# Nanobody edits against a *Desulfobacter* DUF2383 protein

The target is a DUF2383 domain-containing protein from *Desulfobacter*, possibly just one domain of it.

Target: MDKKRTLKTLDQLIQLETKAVRTYDQALETVTDSVIRAQLEDLKARHADHAEQLSSEVLKMANEMIAKHWDAITSAALREPLPDCGPKIRIVANG

Starting nanobody (numbered sequentially, like the target): QVQLVESGGGLVQPGRSLRLSCAASGYISPAAPRAWYRQAPGKQRELVASISFLGGTDYADSVKGRFTISRDNGKNTVYLQMNSLKPEDTAVYYCNVEFYNYWGQGTQVTVSS

A model of the two together, with the target as the first chain:
Amino acid sequence: MDKKRTLKTLDQLIQLETKAVRTYDQALETVTDSVIRAQLEDLKARHADHAEQLSSEVLKMANEMIAKHWDAITSAALREPLPDCGPKIRIVANG
Amino acid sequence: QVQLVESGGGLVQPGRSLRLSCAASGYISPAAPRAWYRQAPGKQRELVASISFLGGTDYADSVKGRFTISRDNGKNTVYLQMNSLKPEDTAVYYCNVEFYNYWGQGTQVTVSS
Repeated sequence: MDKKRTLKTLDQLIQLETKAVRTYDQALETVTDSVIRAQLEDLKARHADHAEQLSSEVLKMANEMIAKHWDAITSAALREPLPDCGPKIRIVANG
Repeated sequence: QVQLVESGGGLVQPGRSLRLSCAASGYISPAAPRAWYRQAPGKQRELVASISFLGGTDYADSVKGRFTISRDNGKNTVYLQMNSLKPEDTAVYYCNVEFYNYWGQGTQVTVSS
């Protein structure tokens, strides 16, 4: 449970970083001062870097959870007859 | 190299539906959000919809309730279901991987009588 809550929180933080990058892009469409533009580009890059770091951690944690789920399915299969069912280890997102 | 290929665009009458697909080749982190952007003639590119790894969505106000973004992480594919299409939805639609600056070539959607 703690890992699922952490994964969801990290995914939400990635969404926030993505929105920040878009906000800086919008600001850069209107700001003309070269010094301020350079600062906005730097801030945008830092948010993009944070999003990439968070994405790496999300992927690592998701893979660890999938591996544990796969082991649980394998253990159950050894003790019970396997049902005919669809994909067992896959994260599918719908919006 | 990462390539994004959009498909499913076309010419349709107002009120009709289209479903866009975006297939990716090459490695892209599944944790990176996927997005659809659109650009109408003479306008700036705008976000249409975004979807996170775990399915958190964000929609432009102009498409809420009509468009649905979804993704299949196992197939590295993202979809945009566009219902109740209006002439103002006419644009080139681009698939995008957020913050990695990966873009497709775009697919034209034209909504006209």

All structures and binding effects here come from a prediction model, not from laboratory measurement.

## Ala32 to Gly and Phe53 to Lys

Q: How do Ala32 to Gly and Phe53 to Lys fare against the starting nanobody, our first reference?

A: The pair ranks far lower and is dropped. In CDR2, Phe53 lies against the target's Val58 and Ala62, while Ala32 in CDR1 grazes its Ser55. Putting charge beside that nonpolar patch or loosening CDR1 could each hurt, but the variant's placement is too uncertain to say.

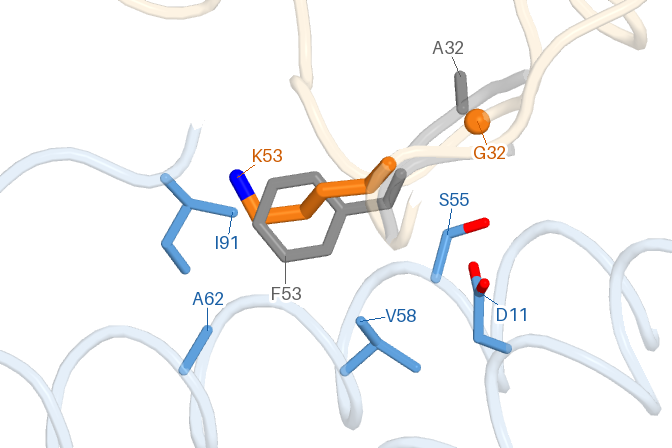
Ala32 to Gly and Phe53 to Lys overlaid on the earlier pose near target Asp11, Ser55, Val58 and Ala62, with old side chains gray, new ones orange and target residues blue. Only one of the repeated predictions is pictured each time, with dashes for its possible hydrogen bonds; only those that persist from model to model count as bonds in the text.

## Ala32 to Leu

Q: What does Ala32 to Leu do?

A: It is predicted to bind more tightly and becomes the reference. Leucine rests against the target's Ser55, which alanine hardly reaches, probably filling spare room beside the helix. The nanobody repositions, and its Asp58 loses close contact with target Lys19.

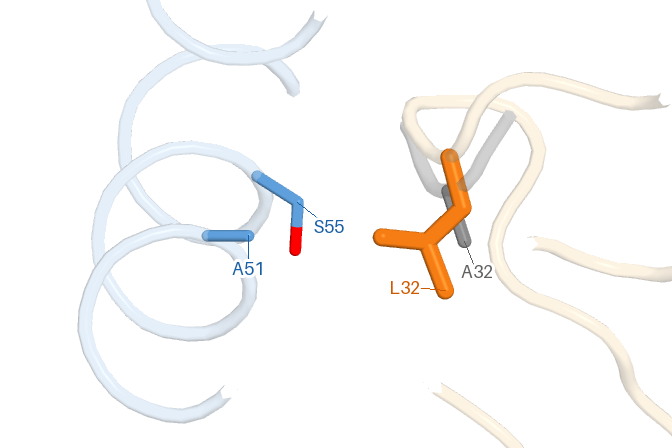
Ala32 to Leu, with target Ala51 and Ser55.

## Tyr27 to Ser and Asp58 to Leu

Q: What comes of pairing Tyr27 to Ser with Asp58 to Leu?

A: The variant underperforms in silico. Tyr27 in CDR1 leans on the target's Ile91 and Val92, and serine finds no lasting replacement contact. In CDR2, leucine removes a negative charge near target Lys19 and Arg22. The pose moves, and either edit could be responsible.

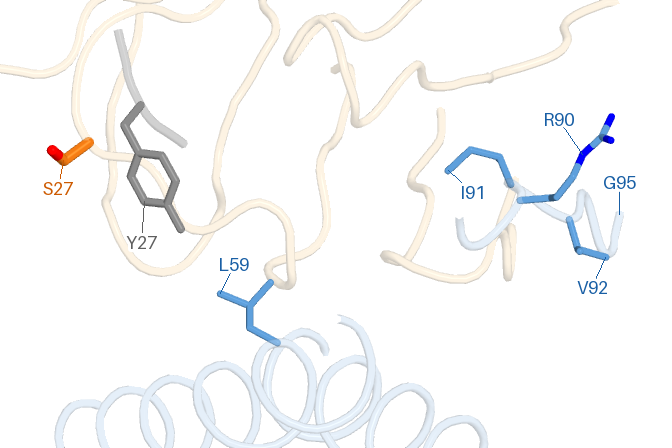
Tyr27 to Ser, with target Arg90, Ile91 and Val92.

## Pro30 to Ser

Q: How does Pro30 to Ser compare?

A: It ranks higher and takes over as the reference. Serine only skims the target's Leu59, where proline sits snugly, but its CDR1 neighbors gain: Ala31 makes a backbone hydrogen bond to target Ser55, and Leu32 reaches target Ala51. Removing proline's rigid ring may let the loop settle, though framework Tyr37 loses its hydrogen bond to target Arg22.

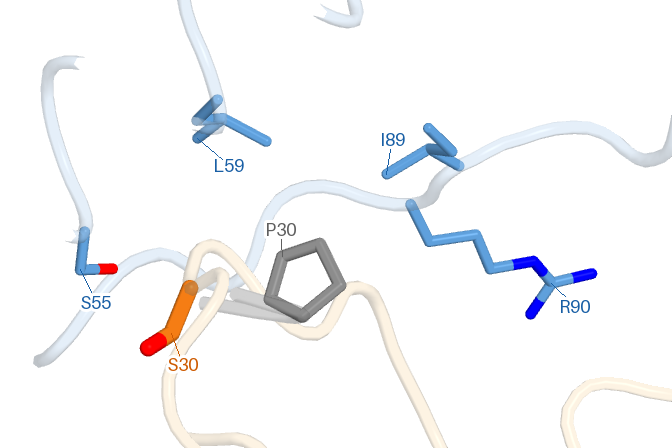
Pro30 to Ser, with target Ser55 and Leu59.

## Tyr27 to Phe

Q: Does Tyr27 to Phe change anything?

A: The ranking is about level, so tyrosine stays. In the current reference it lies along the target's Arg90, whereas phenylalanine, lacking the hydroxyl, has no consistent partner in a shifted pose. That loop contact appears dispensable.

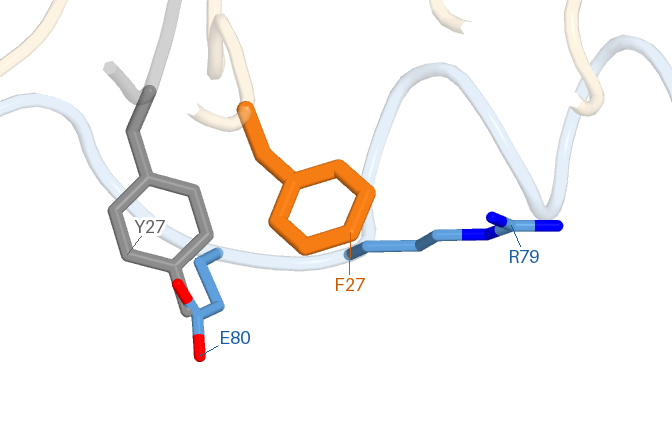
Tyr27 to Phe near target Arg79 and Glu80, with the old binder overlaid on the new pose.

## Ser29 to Ile

Q: Where does Ser29 to Ile land?

A: Far lower than the reference. This CDR1 serine lightly touches the target's Leu59, Arg90 and Ile91, and isoleucine brushes Leu59 and Asn63 as the nanobody moves. Such faint contacts don't explain the drop, though a branched side chain might distort the loop.

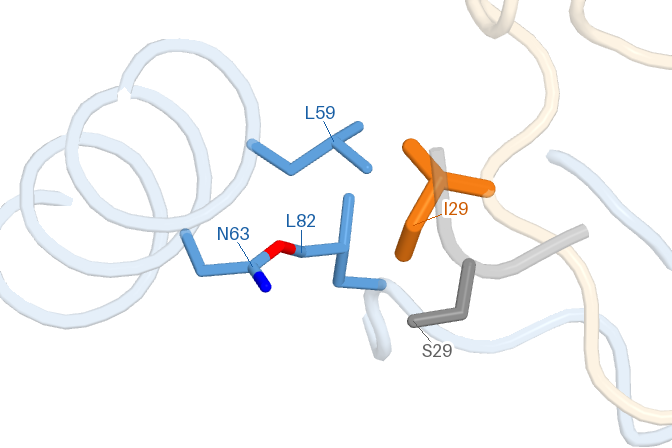
Ser29 to Ile near target Leu59 and Asn63, with the old binder overlaid on the new pose.

## Ile28 to Pro and Phe53 to Lys

Q: What happens with Ile28 to Pro and Phe53 to Lys together?

A: Binding is predicted to be weaker. In an altered pose, Lys53 leaves the target's Val58 and Ala62 for Ala77, Leu78 and a salt bridge with Glu80. The binder's Leu54 loses its backbone hydrogen bond to target Asp11. Position 28 makes only glancing contact either way, but proline could reshape CDR1, so the cause stays open.

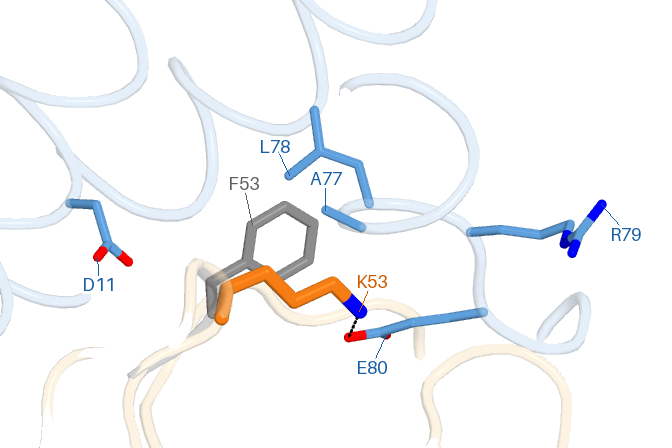
Phe53 to Lys near target Asp11, Leu78 and Glu80, with the old binder overlaid on the new pose.

## Phe53 to Leu

Q: And Phe53 to Leu by itself?

A: It performs about the same in silico and is not adopted. The pose shifts and leucine gives up the ring's contacts with target Val58 and Ala62, yet the backbone hydrogen bond to Asp11 survives. An aromatic side chain seems optional here.

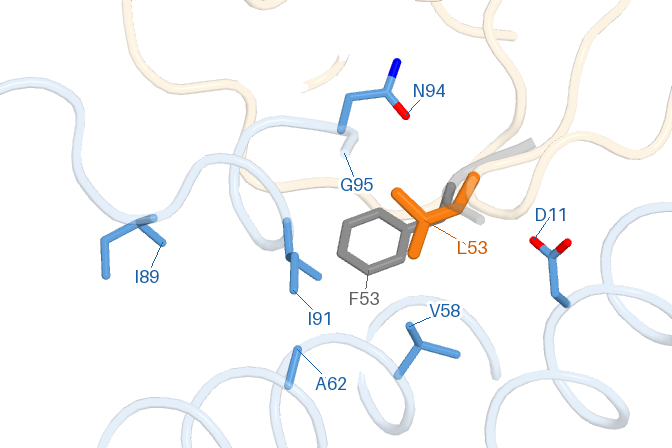
Phe53 to Leu, with target Asp11, Val58 and Ala62.

## Ser52 to Ala

Q: What is the effect of Ser52 to Ala?

A: The design ranks lower. Alanine in this CDR2 position still meets the target's Gln15 but cannot hydrogen-bond to Asp11 as serine does. The nanobody moves, and its Phe53 slips off target Ala62. The hydroxyl probably helps hold the loop in place.

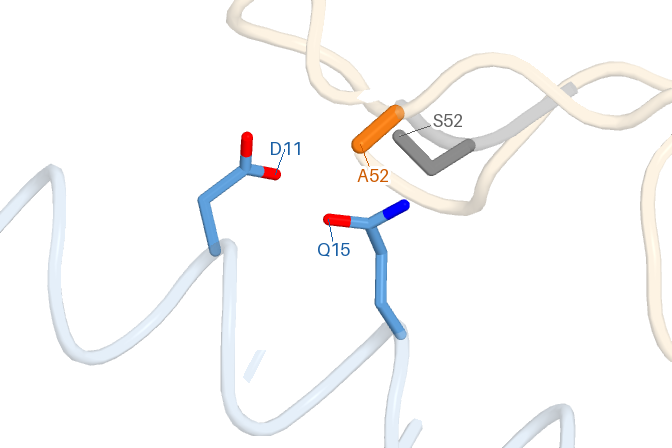
Ser52 to Ala, with target Asp11 and Gln15.

## Gly56 to Leu

Q: How does Gly56 to Leu perform?

A: Predicted binding is essentially unchanged, and glycine remains. Both residues bond to the target's Gln15 through the CDR2 backbone. Leucine adds contact with target Gln12 in an adjusted pose, but a greasy side chain may gain little against a polar one.

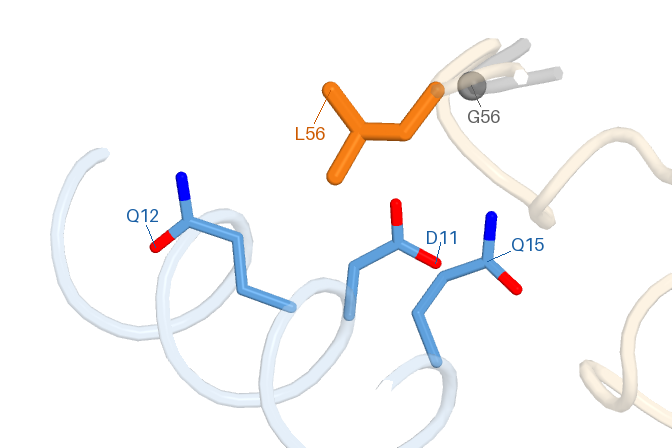
Gly56 to Leu, with target Gln12 and Gln15.

## Ala31 to Gly and Tyr100 to Thr

Q: What about Ala31 to Gly combined with Tyr100 to Thr?

A: This combination underperforms the reference in silico. Glycine keeps the backbone hydrogen bond to target Ser55, and Leu32 gains one as the pose shifts, but alanine's snug fit against Ser55 and Val58 is gone. In CDR3, threonine loses tyrosine's faint touch on target Glu52. The missing methyl is a plausible culprit, though it is not tested alone.

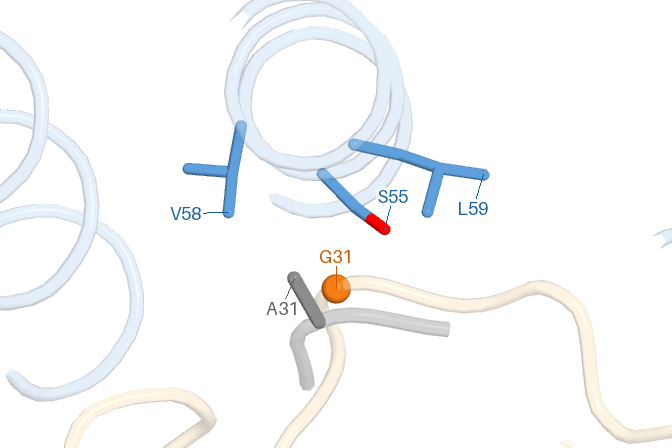
Ala31 to Gly, with target Ser55, Val58 and Leu59.

## Phe99 to Met and Tyr100 to Thr

Q: How do Phe99 to Met and Tyr100 to Thr do as a pair?

A: They outperform the reference in silico, and both are carried forward. Methionine covers the same target residues as phenylalanine: Thr18, Val21, Ala48 and Ala51. Threonine again makes no stable contact. A flexible chain may fit this largely nonpolar patch more comfortably, but the contacts neither explain the gain nor assign it to one edit.

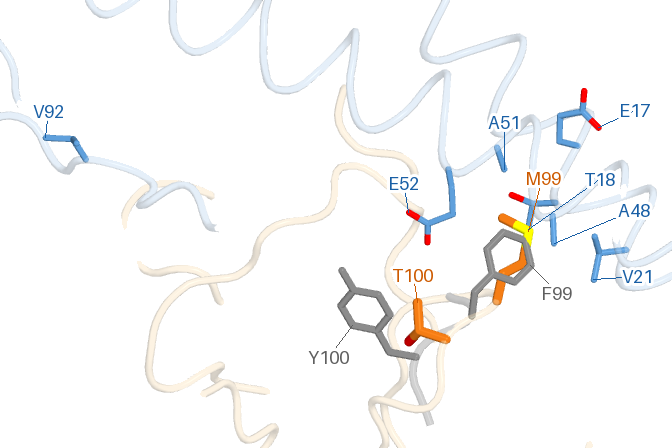
Phe99 to Met and Tyr100 to Thr, with target Thr18, Val21, Ala48, Ala51 and Glu52.

## Ser30 to Ile

Q: What does Ser30 to Ile bring?

A: A lower rank. Serine skims the target's Ser55 and Leu59, while isoleucine, in a shifted pose, only grazes Leu59. The added bulk buys no real packing and may constrain CDR1.

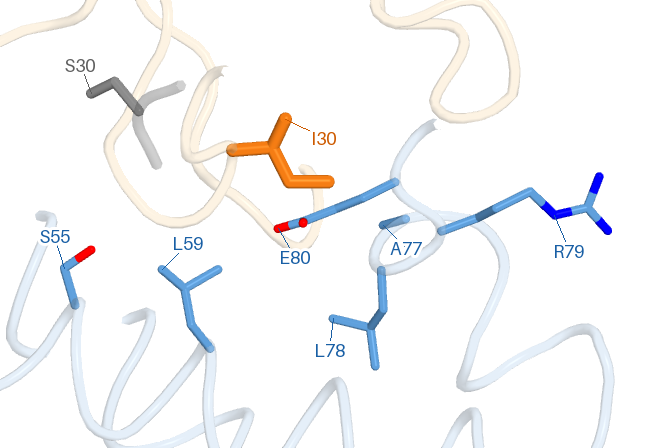
Ser30 to Ile, with target Ser55 and Leu59.

## Ser52 to Ile

Q: How does Ser52 to Ile turn out?

A: It is predicted to bind more weakly. Isoleucine presses against the target's Asp11 and Gln15 but offers the carboxylate no hydrogen bond. Since both a small and a large nonpolar replacement lose ground, the hydroxyl is likely what counts.

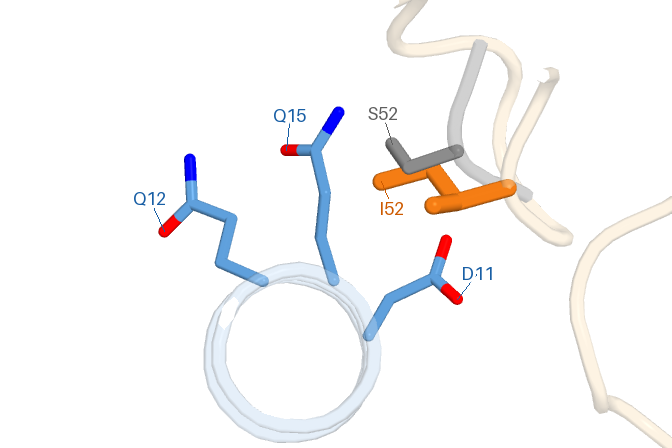
Ser52 to Ile, with target Asp11 and Gln15.

## Leu32 to Glu

Q: What follows from Leu32 to Glu?

A: The variant ranks far lower. Leucine nestles against the target's Ala51 and Ser55, whereas glutamate just brushes Ser55 and the nanobody shifts. A negative charge is probably costly to bury here, especially near the target's own Glu52.

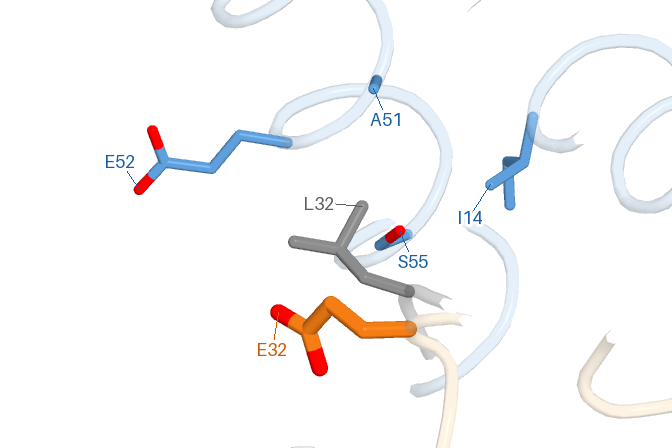
Leu32 to Glu, with target Ala51, Glu52 and Ser55.

## Ile28 to Thr

Q: Does Ile28 to Thr matter?

A: It roughly ties with the reference, which stands. Isoleucine has no regular partner, and threonine only grazes the target's Val92. The binder's Phe53 picks up target Ile89, and its Asn73 bonds to the backbone of target Lys88, but these additions seem to count for little.

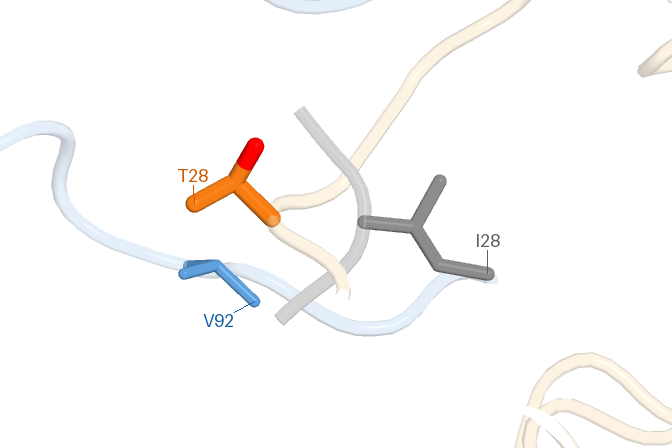
Ile28 to Thr near target Val92, with the old binder overlaid on the new pose.

## Ser30 to Pro

Q: What if the starting residue returns, with Ser30 to Pro?

A: The design underperforms in silico. Proline regains its hold on target Leu59, and the binder's Asp58 meets target Lys19 as the pose moves. However, Ala31 loses its hydrogen bond to target Ser55, Leu32 leaves target Ala51, and Pro33 leaves target Thr18. This mirrors the earlier swap, suggesting that position 30 acts through its neighbors.

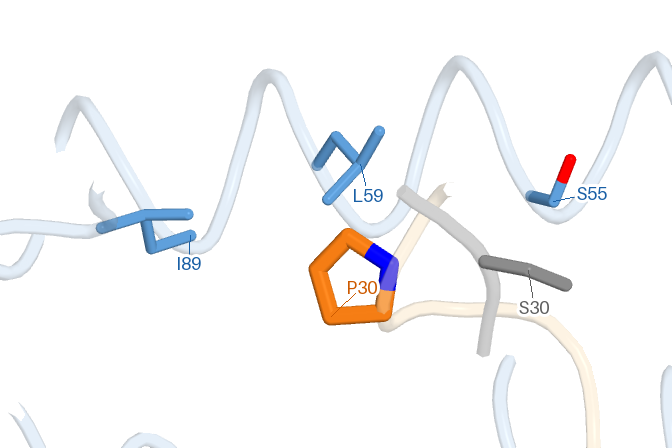
Ser30 to Pro, with target Ser55 and Leu59.

## Leu32 to Trp and Ser50 to Thr

Q: How do Leu32 to Trp and Ser50 to Thr compare with the reference?

A: Together they are predicted to bind more weakly. Tryptophan reaches the target's Ile14 and Glu52 as well as Ala51 and Ser55. But the pose shifts, and target Arg22 loses both its hydrogen bond from CDR2 position 50 and its salt bridge with the binder's Asp58. Either the large ring or threonine's extra methyl could cause this.

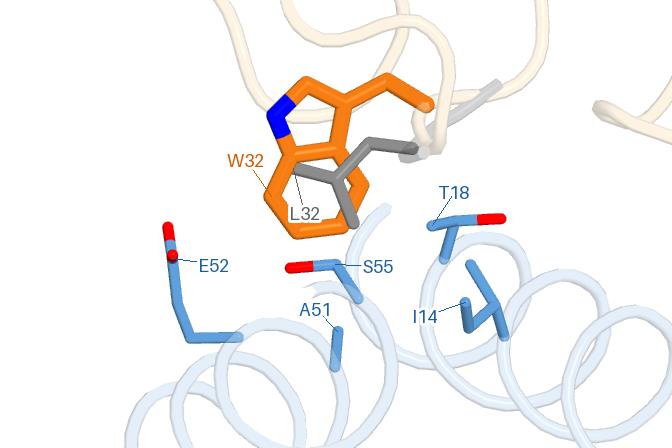
Leu32 to Trp, with target Ile14, Ala51, Glu52 and Ser55.

## The resulting design

The best design carries Pro30 to Ser, Ala32 to Leu, Phe99 to Met and Tyr100 to Thr. It ranks far higher than the start, and its interface is predicted with confidence.

Final nanobody: QVQLVESGGGLVQPGRSLRLSCAASGYISSALPRAWYRQAPGKQRELVASISFLGGTDYADSVKGRFTISRDNGKNTVYLQMNSLKPEDTAVYYCNVEMTNYWGQGTQVTVSS

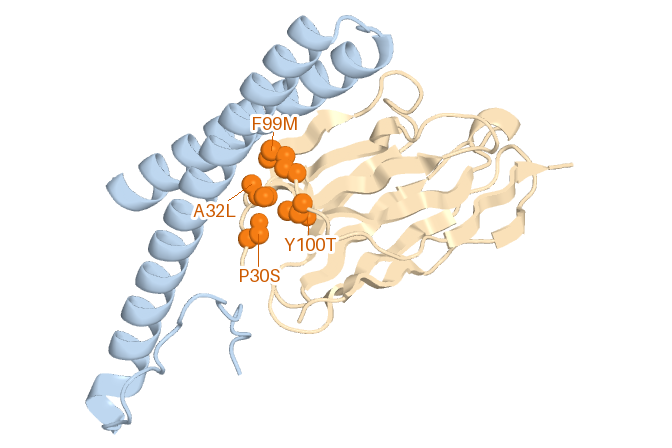
The whole final complex, with the target pale blue, the binder pale orange and the changed side chains as orange spheres.

## What this target wants from a binder

The predictions favor nonpolar side chains of moderate size against the target's helices: Leu32 on target Ala51 and Ser55, with Ala31 and Pro33 alongside. Met99, paired with Thr100, covers the patch around target Val21 and Ala48. Serine is preferred at binder position 30, apparently because it lets CDR1 settle.

Polar contacts anchor the rest. The binder's Ser52 hydroxyl and the backbone at 53 and 54 engage target Asp11, and position 53 accepts phenylalanine or leucine. Target Arg22 takes a hydrogen bond from Ser50 and salt bridges from Asp58 and Glu98, though none of these is edited alone.

The predictions disfavor glutamate at binder position 32, isoleucine at 29, isoleucine or proline at 30, and loss of the hydroxyl at 52. Lys53, Gly31 and Trp32 appear only in lower-ranking pairs, so the case against them is less certain. Extra contacts with target Gln12 or the loop around Ile89 bring no clear predicted benefit.